The target is a response regulator transcription factor from Caldilineaceae, or perhaps one domain of it. Proteins of this family typically act in bacterial two-component signalling. The binder is a nanobody, a single antibody domain that usually grips its target with three loops, CDR1 to CDR3, carried on a framework.

Target: MASQTILVIEDEASTSKLLSHILRREGYQVHTARTGPEGLRLAHEVQPDLIILDIVLPGMDGYEVCRYLRADPDTEKVPILMLTAMGRPADQRVGFEMGADDYITKPFVLADLLNRIRSIFFFSNSSIF

Starting design: QVKLEESGGGLVQAGGSLRLSCAASGRTEDIIRMGWFRQTPGKERELVAAIRINTGYIHYADSVKGRFTISRDNAKSTVYLQMNSLKPEDTAVYYCAAALFGSTDVYWGPGTQVTVSS

Folding the sequences together gives this model.
């Protein structure tokens, strides 16, 4: 049975390693990118089932990455879960309007992150455990 | 915070059509996904069709592609499921579901029975 693939776009190494470890333990295939441009390239190459996207990235930020993903037919339908340092209502609305599927604020509870991922997959006919 | 109410279920002969409606009320501005699930006795609920509210993208289960169409009222928080070419295998309780942006909760309607006779 094929497992779902998650692309993590996160510049902070300890966060990226933690997410990769947890998601692989849950049975996902995980790829990581440390920059927006690397993330865009891997989104095409890997064709992930979900992108976890940190808003704060060096150079091209997560909002710009989201815009490029939604403008490209090859990636426009991929669900996006945004990671944000602040949960301000205005920031949440920007993510929603740019086509994000959900968000979570840092620092996050790992169980909450996993539940949001499962909810996104629940509405996409993906396996839910 | 969100209430879902289905309507339009009933008994229909194989090959026939039904249209289900799901009206959402309450905190509808935060709804990010809505969809239809179904459950037959002894099985878990399965996704039938879903729509991503902010992008308009639609997903269908393979078993209903080409026969069912999900749509949304542009002005209202109402989602429809047009079910054509119905088969006895489509017999189930159909549930409307909604997920809110920034929440882990999934809201459910009470369900509506669809029965397809041969």
């Amino acid at each position: 049975m094929a497992s779902q693939t998650i692309l993590v776009i996160e510049d902070e190494a300890s966060t990226s390693k933690l997410l990769s470890h947890i998601l692989r333990r849950e049975g996902y295939q995980v790829h990581t990118a440390r920059t927006g441009p690397e993330g865009l390239r891997l989104a095409h190459e890997v064709q992930p089932d979900l992108i976890i996207l940190d808003i704060v990235l060096p150079g091209m930020d997560g909002y710009e990455v989201c815009r490029y993903l939604r403008a490209d037919p090859d990636t426009e339908k991929v669900p996006i879960l945004m990671l944000t340092a602040m949960g301000r209502p205005a920031d949440q609305r920007v993510g929603f309007e740019m086509g994000a599927d959900d968000y979570i604020t840092k620092p996050f509870v790992l169980a909450d992150l996993l539940n949001r991922i499962r909810s996104i997959f629940f509405f996409s006919n993906s396996s839910i455990f | 915070q969100v209430k879902l109410e289905e309507s339009g279920g009933g008994l229909v002969q194989a090959g026939g059509s039904l249209r289900l409606s799901c009206a959402a009320s309450g905190r509808t501005e935060d709804i990010i996904r809505m969809g239809w699930f179904r459950q037959t006795p002894g099985k878990e609920r399965e996704l039938v069709a879903a729509i991503r509210i902010n992008t308009g993208y639609i997903h269908y289960a393979d078993s209903v592609k080409g026969r069912f169409t999900i749509s949304r009222d542009n002005a209202k928080s109402t989602v429809y499921l047009q079910m054509n070419s119905l088969k006895p295998e489509d017999t189930a309780v159909y549930y409307c579901a909604a997920a809110l942006f920034g929440s882990t909760d999934v809201y459910w309607g009470p369900g509506t029975q669809v029965t397809v006779s041969s």

Residues are numbered sequentially along each chain shown. The binding site spans several helices, two strand residues and the loops between them. It mixes aromatic surface (target F96, F122 and F123) with charged groups (target R70, R93, R116, D101 and D102). All structures here are computed models, and every effect on binding is likewise a calculated estimate, not a laboratory measurement. Each step was compared with the working design, the best one so far.

**Step 1: D30G and G35Y**

Two CDR1 mutations, D30→G and G35→Y, were tried together, and predicted affinity was much lower. The working design stayed as it was. Binder D30 had no steady target contact before or after. G35 had only brushed target F123, whereas Y35 packed against it and hydrogen-bonded to its backbone. Elsewhere, binder R33 and L47 lost their packing on F123, and I32 lost D101. The bulky tyrosine may have displaced these neighbors.

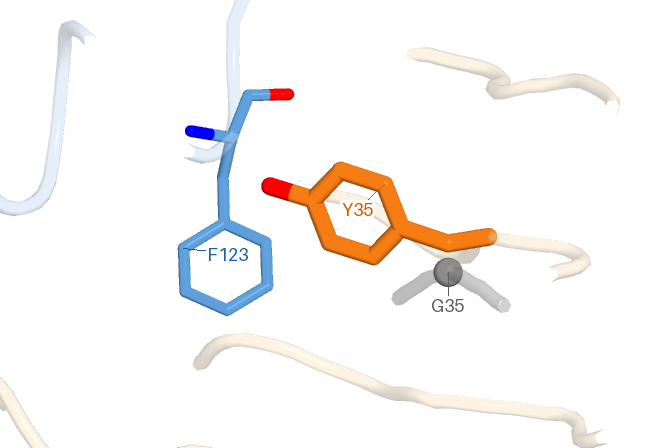
Close-up of G35→Y beside target F123, with the old side chain in gray, the new one in orange and the target residue in blue. Throughout, dashed lines are the polar contacts of just the one model drawn; some don't hold up in repeat predictions, and the text doesn't count them.

**Step 2: I32T, R52F and Y57S**

This step combined I32→T in CDR1 with R52→F and Y57→S in CDR2. Predicted binding was improved, and the triple mutant became the working design. Binder R52 had paired with target D101 but sat near the like-charged R70. F52 instead packed on P79, D101, I120, F123 and S124. T32 exchanged packing on F96 and D101 for a hydrogen bond to the D101 backbone, while S57 kept only K77 of Y57's contacts with E76 and K77. The gain may come from the nonpolar ring at 52 suiting I120 and F123, though the three mutations were not separated.

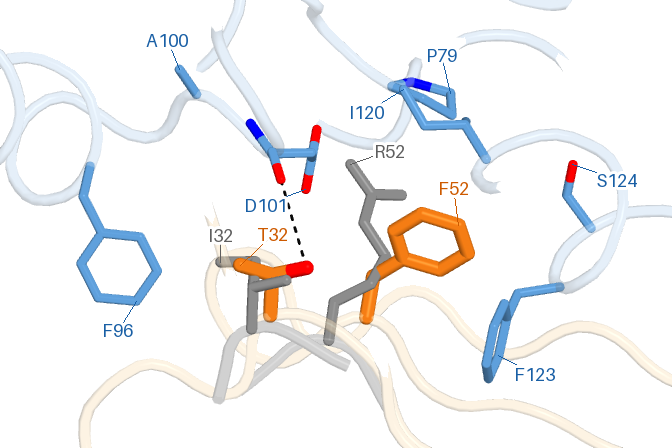
Close-up of R52→F and I32→T with target P79, F96, A100, D101, I120, F123 and S124.

**Step 3: S57P and G102R**

S57→P in CDR2 was paired with G102→R in CDR3. The pair was predicted to diminish binding strongly, so neither was kept. P57 still packed on target K77. R102 gained a hydrogen bond and packing with Q92, and kept its backbone bonds to D102 and R116. Meanwhile, binder F101 lost A100 and D101, and T104 lost R116. The long, charged side chain may have disturbed the neighboring CDR3 contacts.

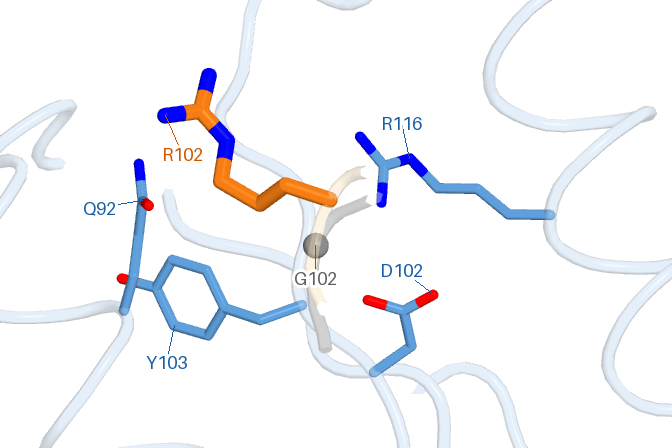
Close-up of G102→R with target Q92, D102, Y103 and R116.

**Step 4: F52H and L100H**

Here F52→H in CDR2 joined L100→H in CDR3, and predicted affinity was far lower. The working design was retained. F52's broad packing shrank to a slight touch on target D101. L100 had only grazed D102, and H100 had no steady contact at all. Histidine's smaller, more polar ring probably suits the greasy surface around I120 and F123 less well.

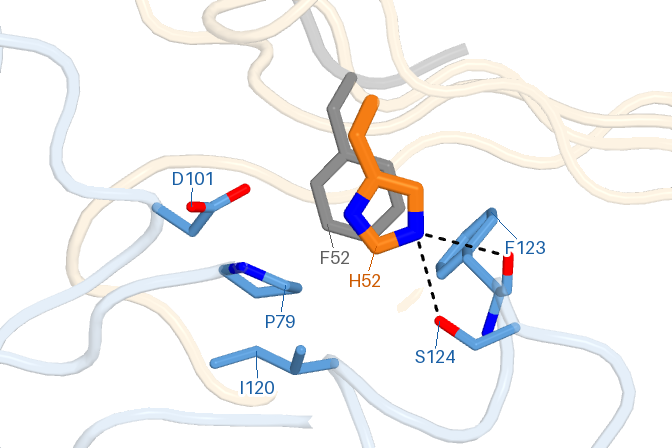
Close-up of F52→H with target P79, D101, I120, F123 and S124.

**Step 5: R33I and F52W**

R33→I in CDR1 and F52→W in CDR2 were expected to hurt binding badly, and both were dropped. Binder R33 had formed a salt bridge with target D102, a hydrogen bond with S119 and packing on I120 and F123; I33 kept only F123. W52 held D101, F123 and S124 but lost P79 and I120. Isoleucine cannot replace arginine's charge, a plausible part of the loss, but the share due to W52 is unknown.

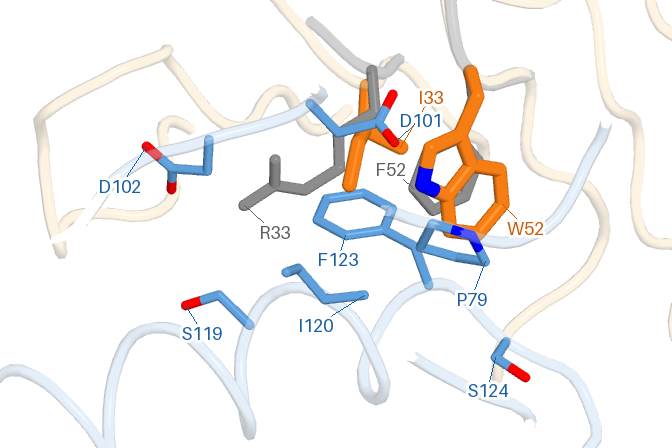
Close-up of F52→W and R33→I with target P79, D101, D102, S119, I120, F123 and S124.

**Step 6: N54Y and F101S**

N54→Y in CDR2 and F101→S in CDR3 together gave much lower predicted affinity, leaving the working design unchanged. N54 had hydrogen-bonded to the backbones of target F96 and A100 and packed on F96 and G99; Y54 retained only the F96 packing. F101 had touched six residues, from Q92 to Y103, but S101 reached just F96 and Y103. Serine's small side chain offers little surface to fill that space, a likely contributor.

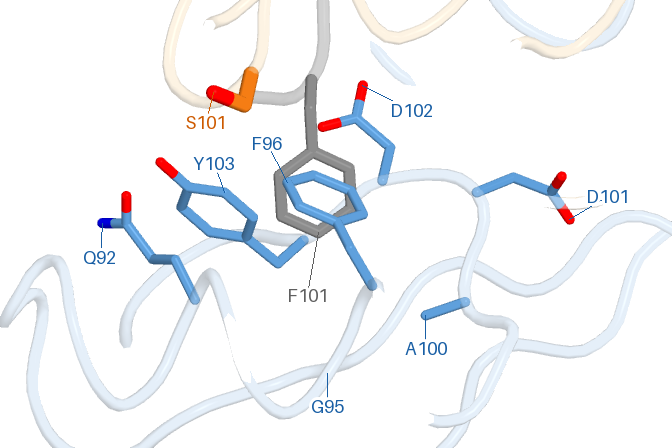
Close-up of F101→S with target Q92, G95, F96, A100, D101, D102 and Y103.

**Step 7: A99Y and F101W**

Two CDR3 mutations, A99→Y and F101→W, were made together. They were predicted to boost binding and were carried forward. A99 had packed only on target F123; Y99 added packing on D102 and S119 and a hydrogen bond to D102. W101 kept all of F101's contacts, adding G95 and a hydrogen bond to the Q92 backbone. Binder R33 lost its salt bridge with D102, and T104 lost N115 and R116. Larger aromatic side chains with polar groups may have outweighed those losses, but the two contributions cannot be divided.

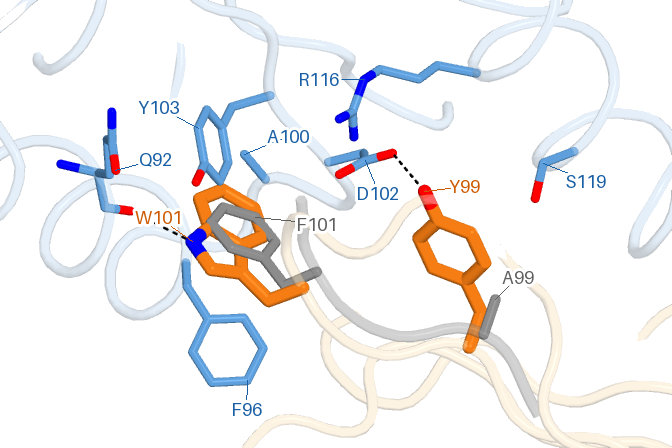
Close-up of F101→W and A99→Y with target Q92, F96, A100, D102, Y103, R116 and S119.

**Step 8: T55G and V106I**

With T55→G in CDR2 and V106→I in CDR3, predicted binding was improved again, and both entered the working design. G55 gave up T55's packing on target R70 and K77 for faint touches there and at E76. I106 kept F123 and added F122, consistent with isoleucine's larger nonpolar side chain. Binder R33 lost a hydrogen bond to the D101 backbone, and Y99 lost S119. The contacts do not show whether G55 helped.

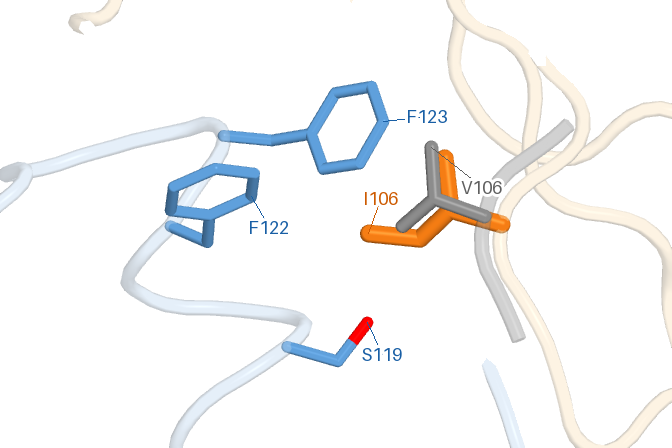
Close-up of V106→I with target S119, F122 and F123.

**Step 9: G55Q and S57G**

G55→Q and S57→G, both in CDR2, left predicted binding essentially unchanged, so the working design was kept. Q55 packed on target R70 and K77 and hydrogen-bonded to D101 and the K77 backbone. G57 merely grazed K77, where S57 had packed. The added contacts brought no predicted gain, and the contacts alone do not explain why.

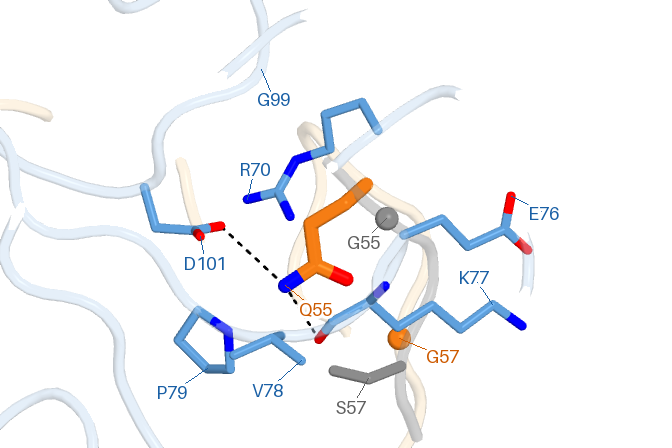
Close-up of G55→Q and S57→G with target R70, E76, K77, V78, P79, G99 and D101.

**Step 10: F52M and Y99R**

F52→M in CDR2 and Y99→R in CDR3 were predicted to diminish binding severely, and neither was adopted. M52 abandoned all of F52's contacts and packed on target R70 instead. R99 exchanged Y99's hydrogen bonds to D102 and R116 for a salt bridge with D102, a hydrogen bond to S119 and packing on S119, I120 and F123. Binder R33 moved near the like-charged R70 and lost S119 and I120. Another arginine close by may have pushed R33 aside through charge repulsion.

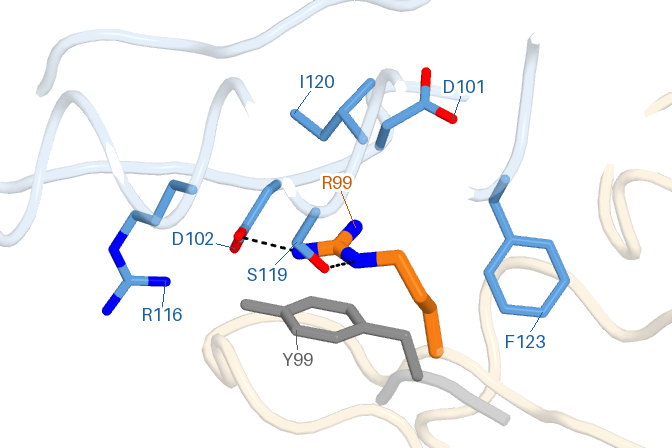
Close-up of Y99→R with target D101, D102, R116, S119, I120 and F123.

**Step 11: N54Y and A98V**

N54→Y returned, now with A98→V in CDR3. Predicted affinity was lower, and the working design stood. Y54 again kept packing on target F96 but lost G99 and the hydrogen bonds to the backbones of F96, G99 and A100. V98 touched F123 as faintly as A98 had. Losing asparagine's compact polar contacts is a reasonable explanation, though A98→V was not tested alone.

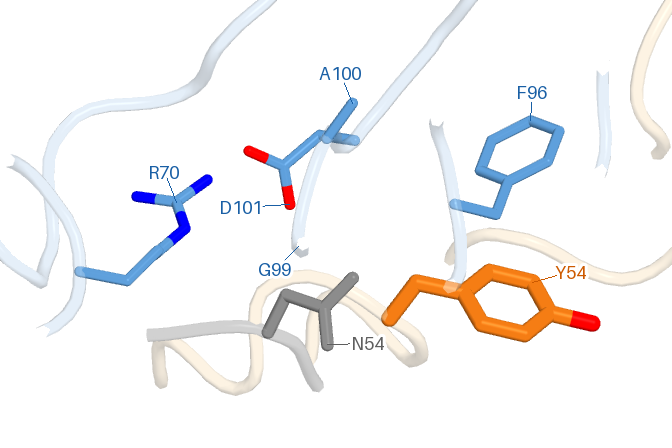
Close-up of N54→Y with target R70, F96, G99, A100 and D101.

**Step 12: R33W and F52L**

R33→W in CDR1 and F52→L in CDR2 brought a large drop in predicted affinity and were not carried forward. W33 still packed on target I120 and F123 but lost the hydrogen bond to S119. L52 only skimmed D101, having lost the rest of F52's packing. Leucine is nonpolar too, so the loss may reflect the missing aromatic ring's reach.

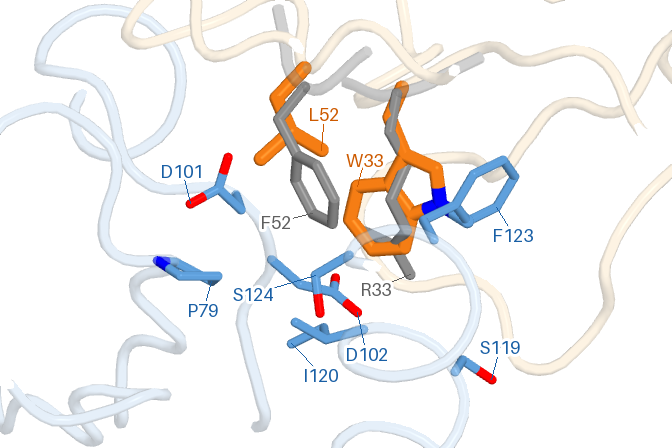
Close-up of R33→W and F52→L with target P79, D101, D102, S119, I120, F123 and S124.

**Step 13: G35K and A50G**

G35→K in CDR1 and A50→G in CDR2 were expected to hurt binding greatly, and the working design remained. G35 had lightly touched target F123, and A50 had packed on it. The modelling gave no reliable placement for the mutant, so its contacts cannot explain the result.

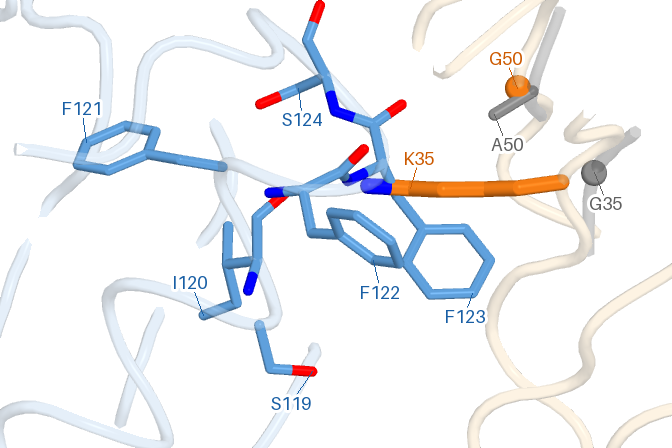
Close-up of G35→K and A50→G, laid onto the earlier design's pose, near target S119, I120, F121, F122, F123 and S124.

**Step 14: D30N, G102Y and I106V**

This step joined D30→N in CDR1 with G102→Y and I106→V in CDR3. Predicted binding was sharply reduced, and none was retained. In the working design, D30 now formed a salt bridge with target R93; N30 had no steady contact. Y102 lightly touched R116 instead of D102 and Y103, while V106 still packed on F122 and F123. Asparagine's lack of charge may account for some of the loss.

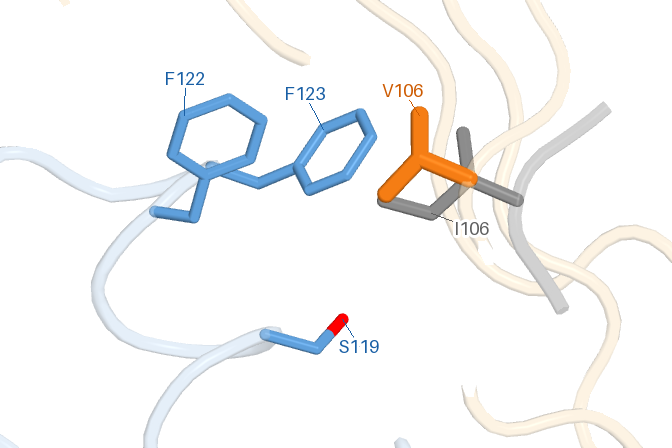
Close-up of I106→V with target S119, F122 and F123.

**Step 15: R33K and A50Y**

R33→K in CDR1 and A50→Y in CDR2 gave far lower predicted affinity, and both were discarded. R33 had hydrogen-bonded to target S119 and packed on I120 and F123; A50 had packed on F123. Again the mutant's position was too uncertain to read contacts from, so the cause stays open.

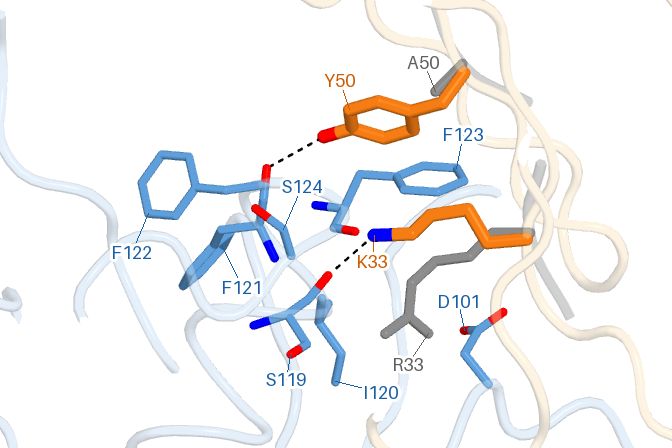
Close-up of R33→K and A50→Y near target D101, S119, I120, F121, F122, F123 and S124.

**Step 16: F52S, W101Y and G102K**

F52→S in CDR2 was combined with W101→Y and G102→K in CDR3. Predicted affinity fell steeply, and the working design was not replaced. S52 barely met target D101. Y101 hydrogen-bonded to Q92 and packed on Q92, F96 and Y103, but lost G95, A100, D101 and D102. K102 lightly touched Q92 and R116, and binder D30 lost its salt bridge with R93. The smaller side chains at 52 and 101 probably left less packing surface.

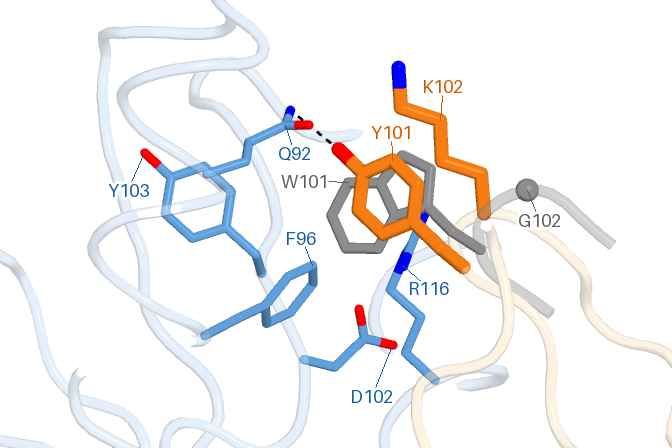
Close-up of W101→Y and G102→K, with the old binder laid onto the new pose, near target Q92, F96, D102, Y103 and R116.

**The overall best design**

The best design was the one from step 8, carrying I32→T, R52→F, T55→G, Y57→S, A99→Y, F101→W and V106→I. Its predicted affinity was far higher than the starting design's.

Final design: QVKLEESGGGLVQAGGSLRLSCAASGRTEDITRMGWFRQTPGKERELVAAIFINGGSIHYADSVKGRFTISRDNAKSTVYLQMNSLKPEDTAVYYCAAYLWGSTDIYWGPGTQVTVSS

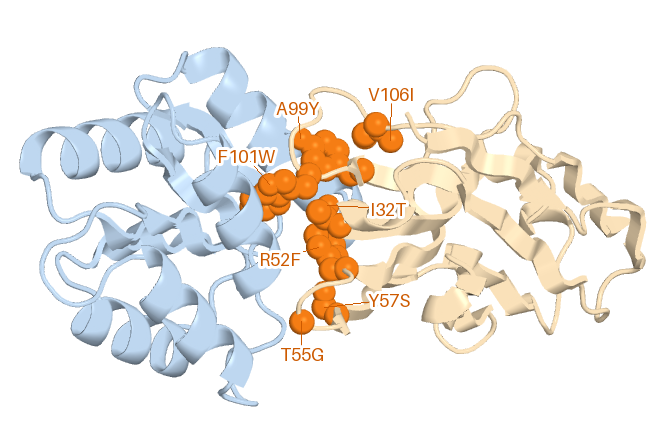
The whole final complex, with the target in pale blue, the binder in pale orange and the side chains that differ from the start as orange spheres.

**What this target wants from a binder**

The predictions favored a large aromatic side chain at binder 52, against target P79, I120 and F123. Phenylalanine was the best found; histidine, tryptophan, methionine, leucine and serine all appeared in losing combinations. At 101, tryptophan in the pocket from Q92 to Y103 was favored, while serine and tyrosine came with losses. Tyrosine at 99, near D102 and R116, was in a winning pair, and arginine there in a losing one.

The predictions also favored keeping N54 for its bonds to the target backbone, R33 beside S119 and I120, and D30 facing R93. A nonpolar residue at 106 suited F122 and F123, with isoleucine in the best design. Small residues were favored at 35, 50 and 102, although glycine at 50 also came with a loss, which points to alanine there. Positions 55 and 57 looked more tolerant, apart from proline at 57, which was tested only alongside G102→R. Since every step joined several mutations, these single-position lessons remain provisional.